Biochemist: The target is a polyketide cyclase from Gryllotalpicola, possibly one domain of it: MPTTFGSFAIERTVPASPARVFACFADDTEKRAWFTGPDGFVEKAPRTFDFRVGGDEFNSVGTPDGPAHVFRAHYYDIVENERIVYAYEMYDGETRSSVSVATIEIAPVGDETKLTITESGVFFGDPAEADGRRHGTILLVNVIVAYLAGELVR

The starting design is a 63-residue minibinder: DSEEEEERAFRELLEFLENNPPTDEEMDRAFREFLERVSSPRVRARAELAVAFFLFHGVPLPR

How does it sit?

Structural biologist: All structures and outcomes here are computed, and none has been measured. The binder lies against the target along helix 3. Its Phe53 and Phe54 cover target Pro38 and Phe41, while its Val51, Ala52 and Leu55 line the target helix around Gly136 and Leu139. Its Phe56 nestles among target Phe35, Tyr88, Met90 and Leu140. Binder Arg46 forms a salt bridge with target Asp39, and binder Glu48 hydrogen-bonds to target Asn142.

Biochemist: What happens with the binder replacements Arg46 to Lys and Phe54 to Val?

Structural biologist: Predicted affinity is about the same, so the start remains the running best. Lysine gives up the salt bridge and valine loses target Pro38 and Phe41, suggesting these contacts are dispensable here.

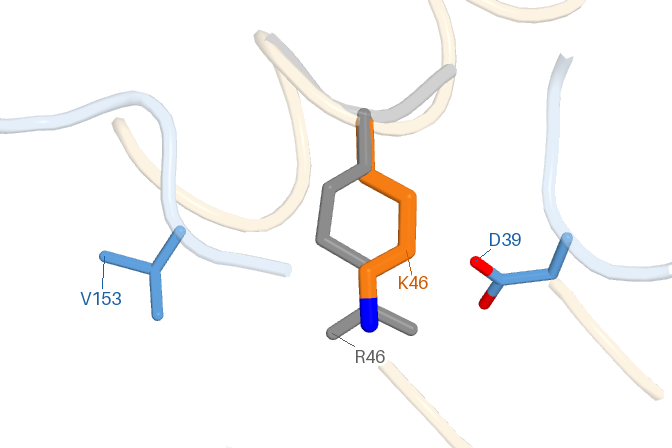
Arg46 to Lys near target Asp39 and Val153, with the old side chain gray, the new one orange and target residues blue. In every panel, a dashed line is a polar contact in that particular model; the text counts only contacts that most of the models share.

Biochemist: And Asp28 to Met?

Structural biologist: A predicted gain, making this the running best. Neither residue holds a target contact from helix 2, so the effect seems indirect. Binder Leu14 now meets target Asp39, binder Met27 meets target Phe41, and binder Asp24 hydrogen-bonds to target His69, though some other contacts lapse.

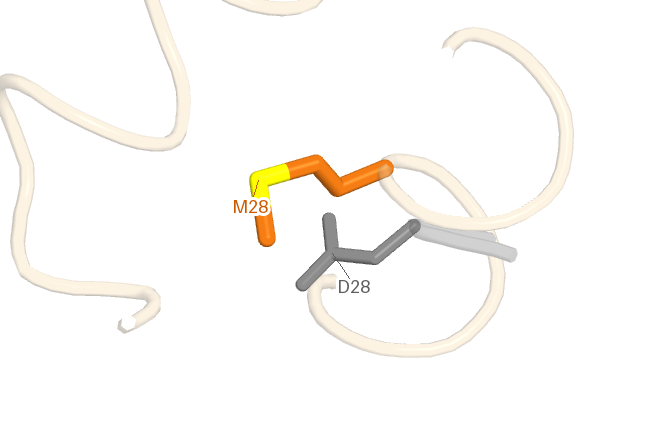
Asp28 to Met, with the old binder laid onto the new pose and no target residue nearby.

Biochemist: What about Val51 to Ile?

Structural biologist: It underperforms in silico and is dropped. Both side chains touch target Leu139, but the bond to target His69 disappears. The extra bulk may shift the binder.

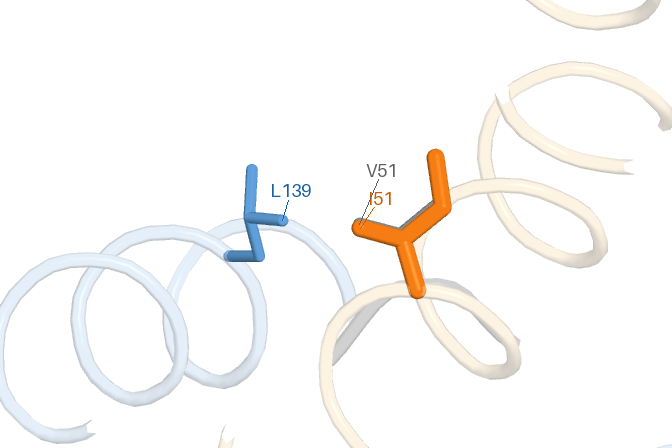
Val51 to Ile beside target Leu139.

Biochemist: Pro41 to Lys with Phe56 to Thr?

Structural biologist: The pair is predicted to be harmless, but isn't kept. Lysine touches target Glu151 as proline does. Threonine loses the ring's hydrophobic contacts, yet retains the backbone hydrogen bond to target Arg133 and meets target Gly136.

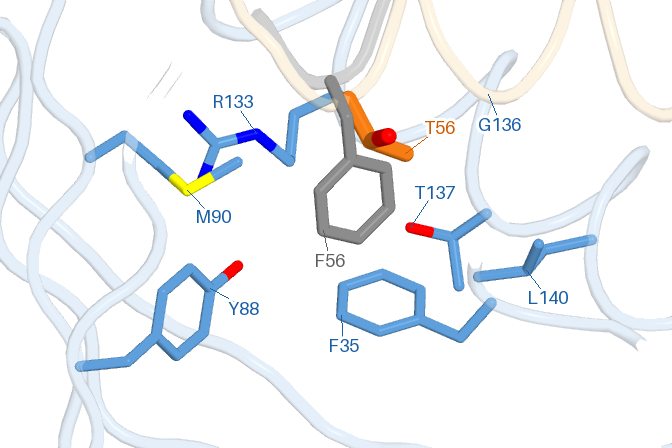
Phe56 to Thr among target Phe35, Tyr88, Arg133 and Gly136.

Biochemist: Leu14 to Ile with Ala52 to Ser?

Structural biologist: There is no clear predicted change, so neither is kept. Isoleucine, in helix 1, still touches target Asp39. Serine trades contact with target Leu140 for a hydrogen bond to the target's Gly136 backbone.

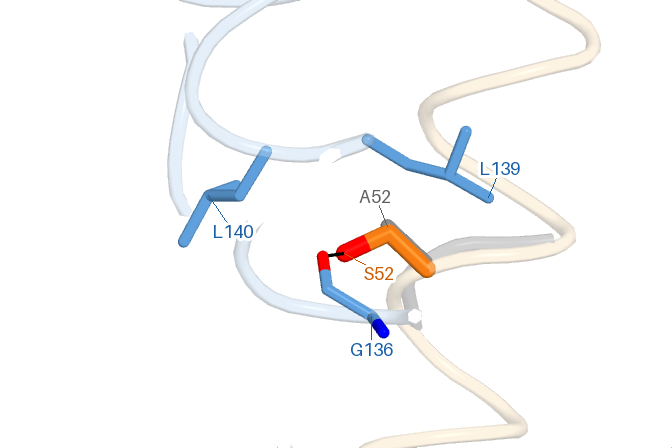
Ala52 to Ser beside target Gly136, Leu139 and Leu140.

Biochemist: And Ala52 to Ser alone?

Structural biologist: It is computed to be neutral too, and the running best stands. The same hydrogen bond forms, perhaps just repaying the cost of burying a hydroxyl.

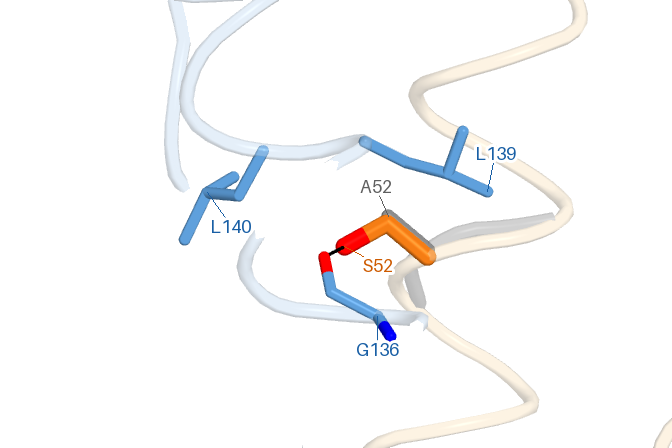
Ala52 to Ser with target Gly136, Leu139 and Leu140.

Biochemist: What does Ala52 to Pro do?

Structural biologist: It brings a large predicted loss. Alanine rests against target Leu139 and Leu140, whereas the proline design cannot be placed reliably. Proline lacks an amide hydrogen and probably disrupts helix 3.

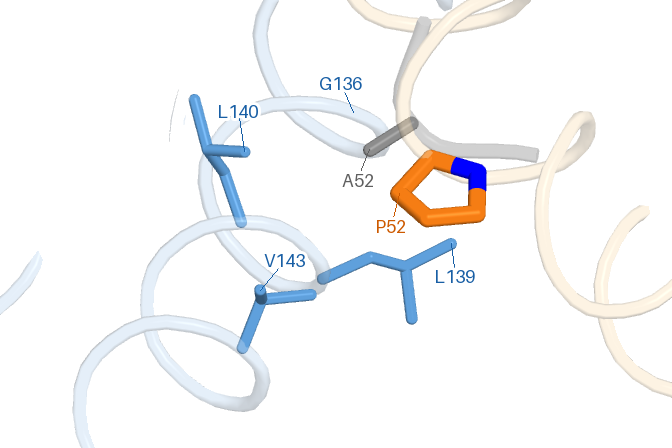
Ala52 to Pro with target Gly136, Leu139, Leu140 and Val143.

Biochemist: Leu14 to Ile, Arg42 to Asn and Leu55 to Phe?

Structural biologist: Together they are computed to be unfavorable. Isoleucine leaves target Asp39, and phenylalanine loses target Gly136. Asparagine exchanges a salt bridge with target Glu151 for a hydrogen bond to the target's Val153 backbone. No single replacement can be blamed.

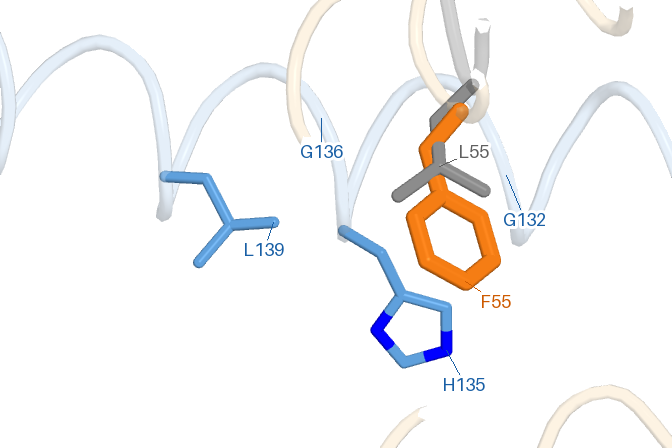
Leu55 to Phe beside target Gly132, His135, Gly136 and Leu139.

Biochemist: Arg42 to Asn with Phe56 to Ile?

Structural biologist: Predicted affinity holds level, and neither is kept. Asparagine replaces the salt bridge with hydrogen bonds to the target backbone. Isoleucine retains target Arg133 and Leu140, again suggesting the ring is optional.

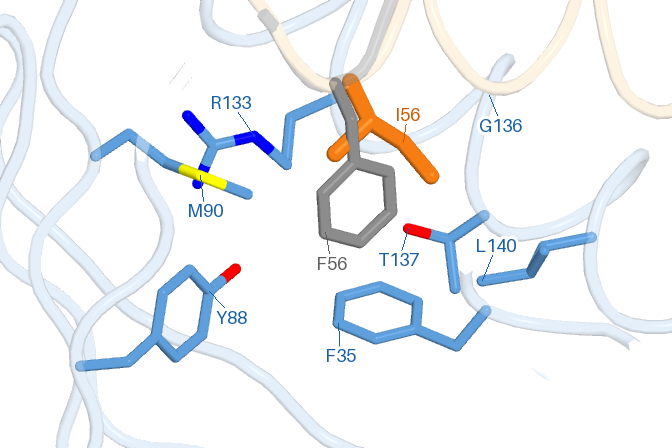
Phe56 to Ile among target Tyr88, Arg133, Gly136 and Leu140.

Biochemist: How does Leu14 to Asp fare?

Structural biologist: Predicted affinity is lower. Contact with target Asp39 goes, plausibly through repulsion between carboxylates, and helix 2 loses its hold on target Phe41 and His69.

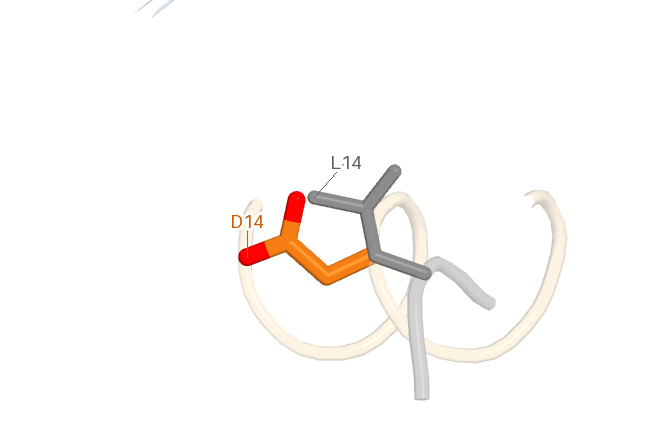
Leu14 to Asp, with the old binder overlaid on the new pose and no target residue nearby.

Biochemist: Leu14 to Ile with Phe56 to Thr?

Structural biologist: This design outperforms in silico and becomes the running best, with Met28 retained. Isoleucine keeps target Asp39, and threonine again trades the ring's contacts for target Gly136 while holding target Arg133. Neither brings a gain in its earlier combinations, and the contacts don't explain this one.

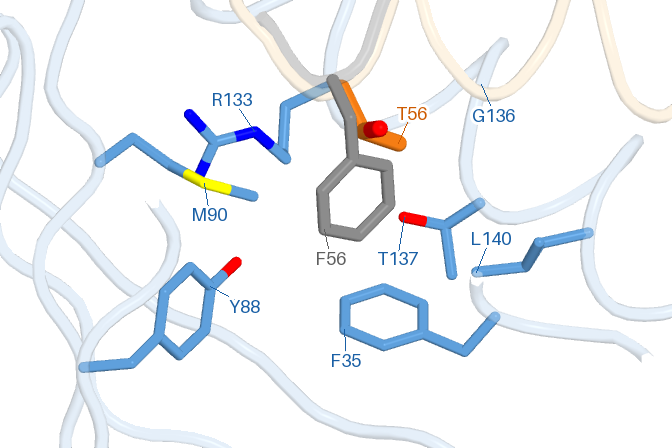
Phe56 to Thr among target Met90, Arg133, Gly136 and Leu140.

Biochemist: What about Asp24 to Met?

Structural biologist: Predicted affinity is far lower. Methionine loses the hydrogen bond to target His69 and finds no lasting partner. Binder Ile14 and Met27 also disengage, so aspartate may help position the first two helices.

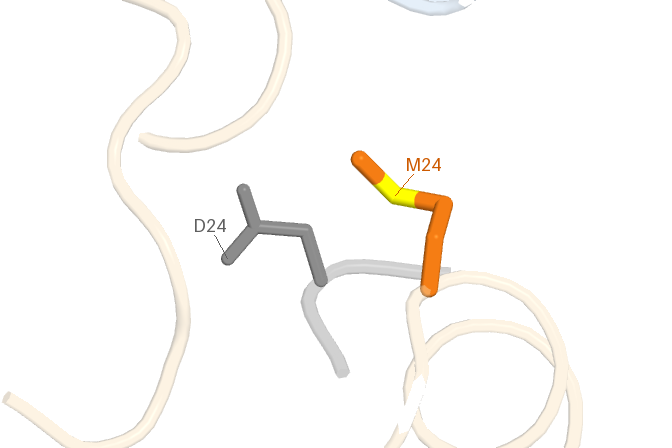
Asp24 to Met, with the old binder overlaid on the new pose and no target residue nearby.

Biochemist: Leu49 to Gln?

Structural biologist: It is predicted to be harmless, though not kept. From helix 3, leucine touches target Trp34, Thr36, Val143 and Leu152. Glutamine keeps target Val143 and hydrogen-bonds to the backbone of target Ala33 and Trp34, which may offset the lost packing.

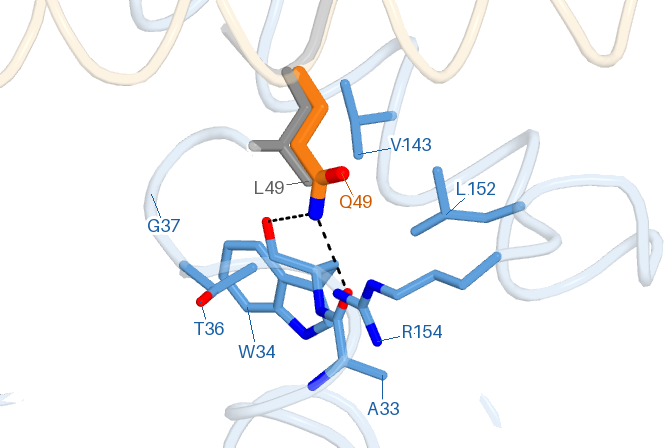
Leu49 to Gln among target Ala33, Trp34, Val143 and Leu152.

Biochemist: Asp24 to Met together with Val51 to Ile?

Structural biologist: A predicted loss, as each is alone. Methionine now reaches target Ala128 and isoleucine keeps target Leu139, but the bond to target His69 is gone, and binder Ile14 and Met27 again disengage.

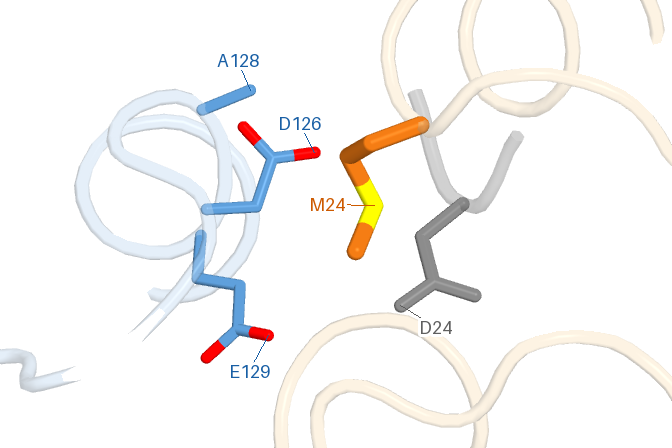
Asp24 to Met near target Asp126, Ala128 and Glu129, with the old binder overlaid on the new pose.

Biochemist: Arg8 to Gln, Arg42 to Asn and Leu55 to Phe?

Structural biologist: The set is predicted to be harmful. Position 8 stays off the interface, asparagine bonds to the target backbone, and phenylalanine adds target Leu139. Binder Asp24 loses its hydrogen bond, which may outweigh those additions.

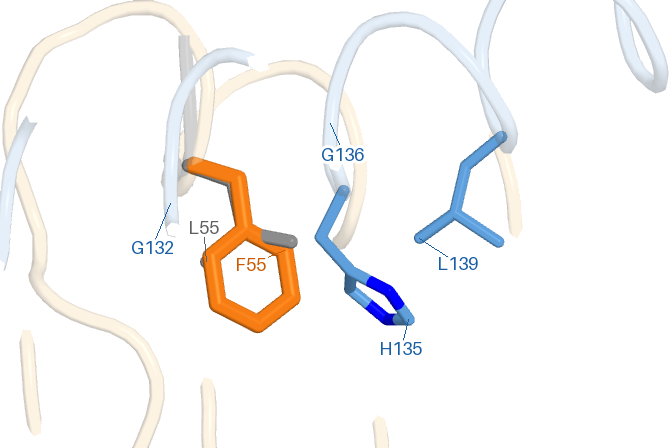
Leu55 to Phe with target Gly132, His135, Gly136 and Leu139.

Biochemist: Glu18 to His with Arg63 to Tyr?

Structural biologist: That underperforms in silico. Histidine, like glutamate, only grazes the target loop at Gly40, and tyrosine loses the terminal arginine's faint contact with target Asp126 and Ala128. Such marginal contacts explain little.

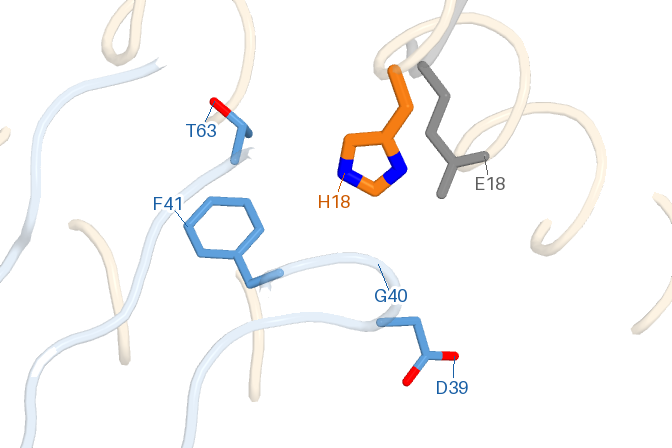
Glu18 to His near target Asp39, Gly40, Phe41 and Thr63.

Biochemist: Glu18 to Leu, Pro41 to Lys and Leu55 to Phe?

Structural biologist: They are computed to be favorable, and all join the running best. Leucine settles against target Gly40, Phe41 and Thr63, lysine gains a salt bridge with target Glu151, and phenylalanine keeps the contacts of binder Leu55. The new hydrophobic packing from helix 1 is a plausible contributor, but no design isolates it.

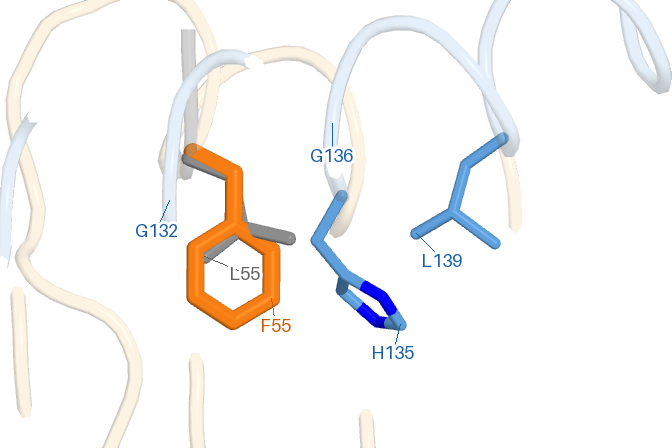
Leu55 to Phe near target Gly132, His135, Gly136 and Leu139.

Biochemist: Phe10 to Leu with Glu48 to Ala?

Structural biologist: The predicted loss is large. Position 10 has little contact to lose, but alanine forfeits the hydrogen bond to target Asn142 and packing against target Leu139. Binder Ile14 and Leu18 lose contacts too, so either replacement could be responsible.

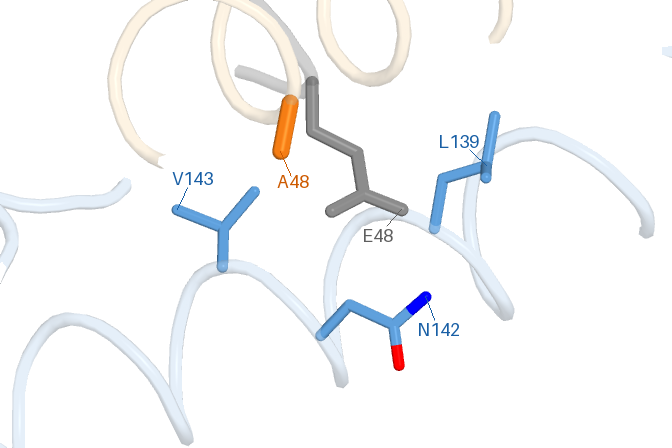
Glu48 to Ala beside target Leu139, Asn142 and Val143.

Biochemist: Phe31 to Tyr, Ala52 to Ser and Leu61 to Arg?

Structural biologist: They are computed to be strongly unfavorable. Tyrosine loosens helix 2's contact with target Pro38, while serine keeps alanine's neighbors. In the tail, arginine loses leucine's backbone hydrogen bond with target Ala128 and its packing against target Asp131 and His135. Serine's neutrality in an earlier design casts suspicion on the other two.

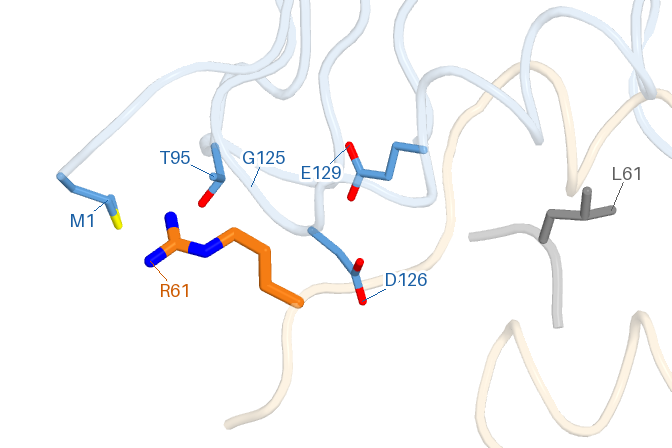
Leu61 to Arg near target Asp126 and Glu129, with the old binder overlaid on the new pose.

Biochemist: Which design is best overall?

Structural biologist: The one carrying Ile14, Leu18, Met28, Lys41, Phe55 and Thr56. Its predicted affinity is far higher than the start's, and its interface is confidently modelled: DSEEEEERAFRELIEFLLNNPPTDEEMMRAFREFLERVSSKRVRARAELAVAFFFTHGVPLPR

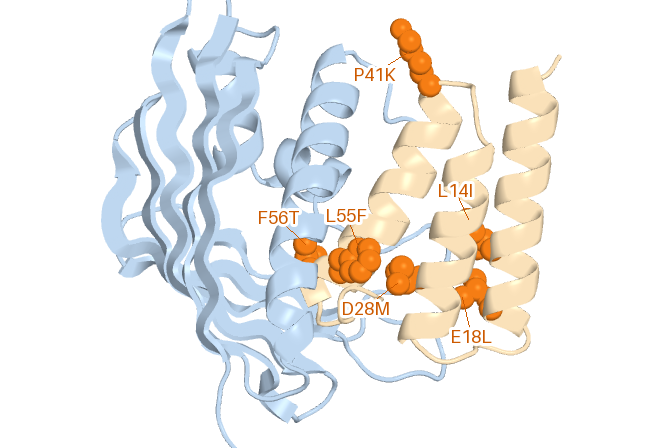
The final complex, with the target pale blue, the binder pale orange and side chains that differ from the start as orange spheres.

Biochemist: So what does this target want from a binder?

Structural biologist: The predictions favor a largely hydrophobic helix 3, with Phe53 over target Pro38 and Phe41, valine rather than isoleucine at 51, and a small residue at 52. Binder position 56 needs no ring, and 49 accepts glutamine. At the edges, the best design pairs binder Glu48 with target Asn142 and binder Lys41 with target Glu151.

They also favor hydrophobic support from binder positions 14, 18, 27 and 31 along the target's Pro38 to Phe41 loop, with methionine at binder position 28 and leucine at 61. Binder Asp24 is preferred over methionine, although in the final model it lacks its bond to target His69 and lies near the like-charged target Asp92. The binder changes predicted to be worth avoiding include proline at 52, aspartate at 14 and, less certainly because they come with other replacements, alanine at 48 and arginine at 61.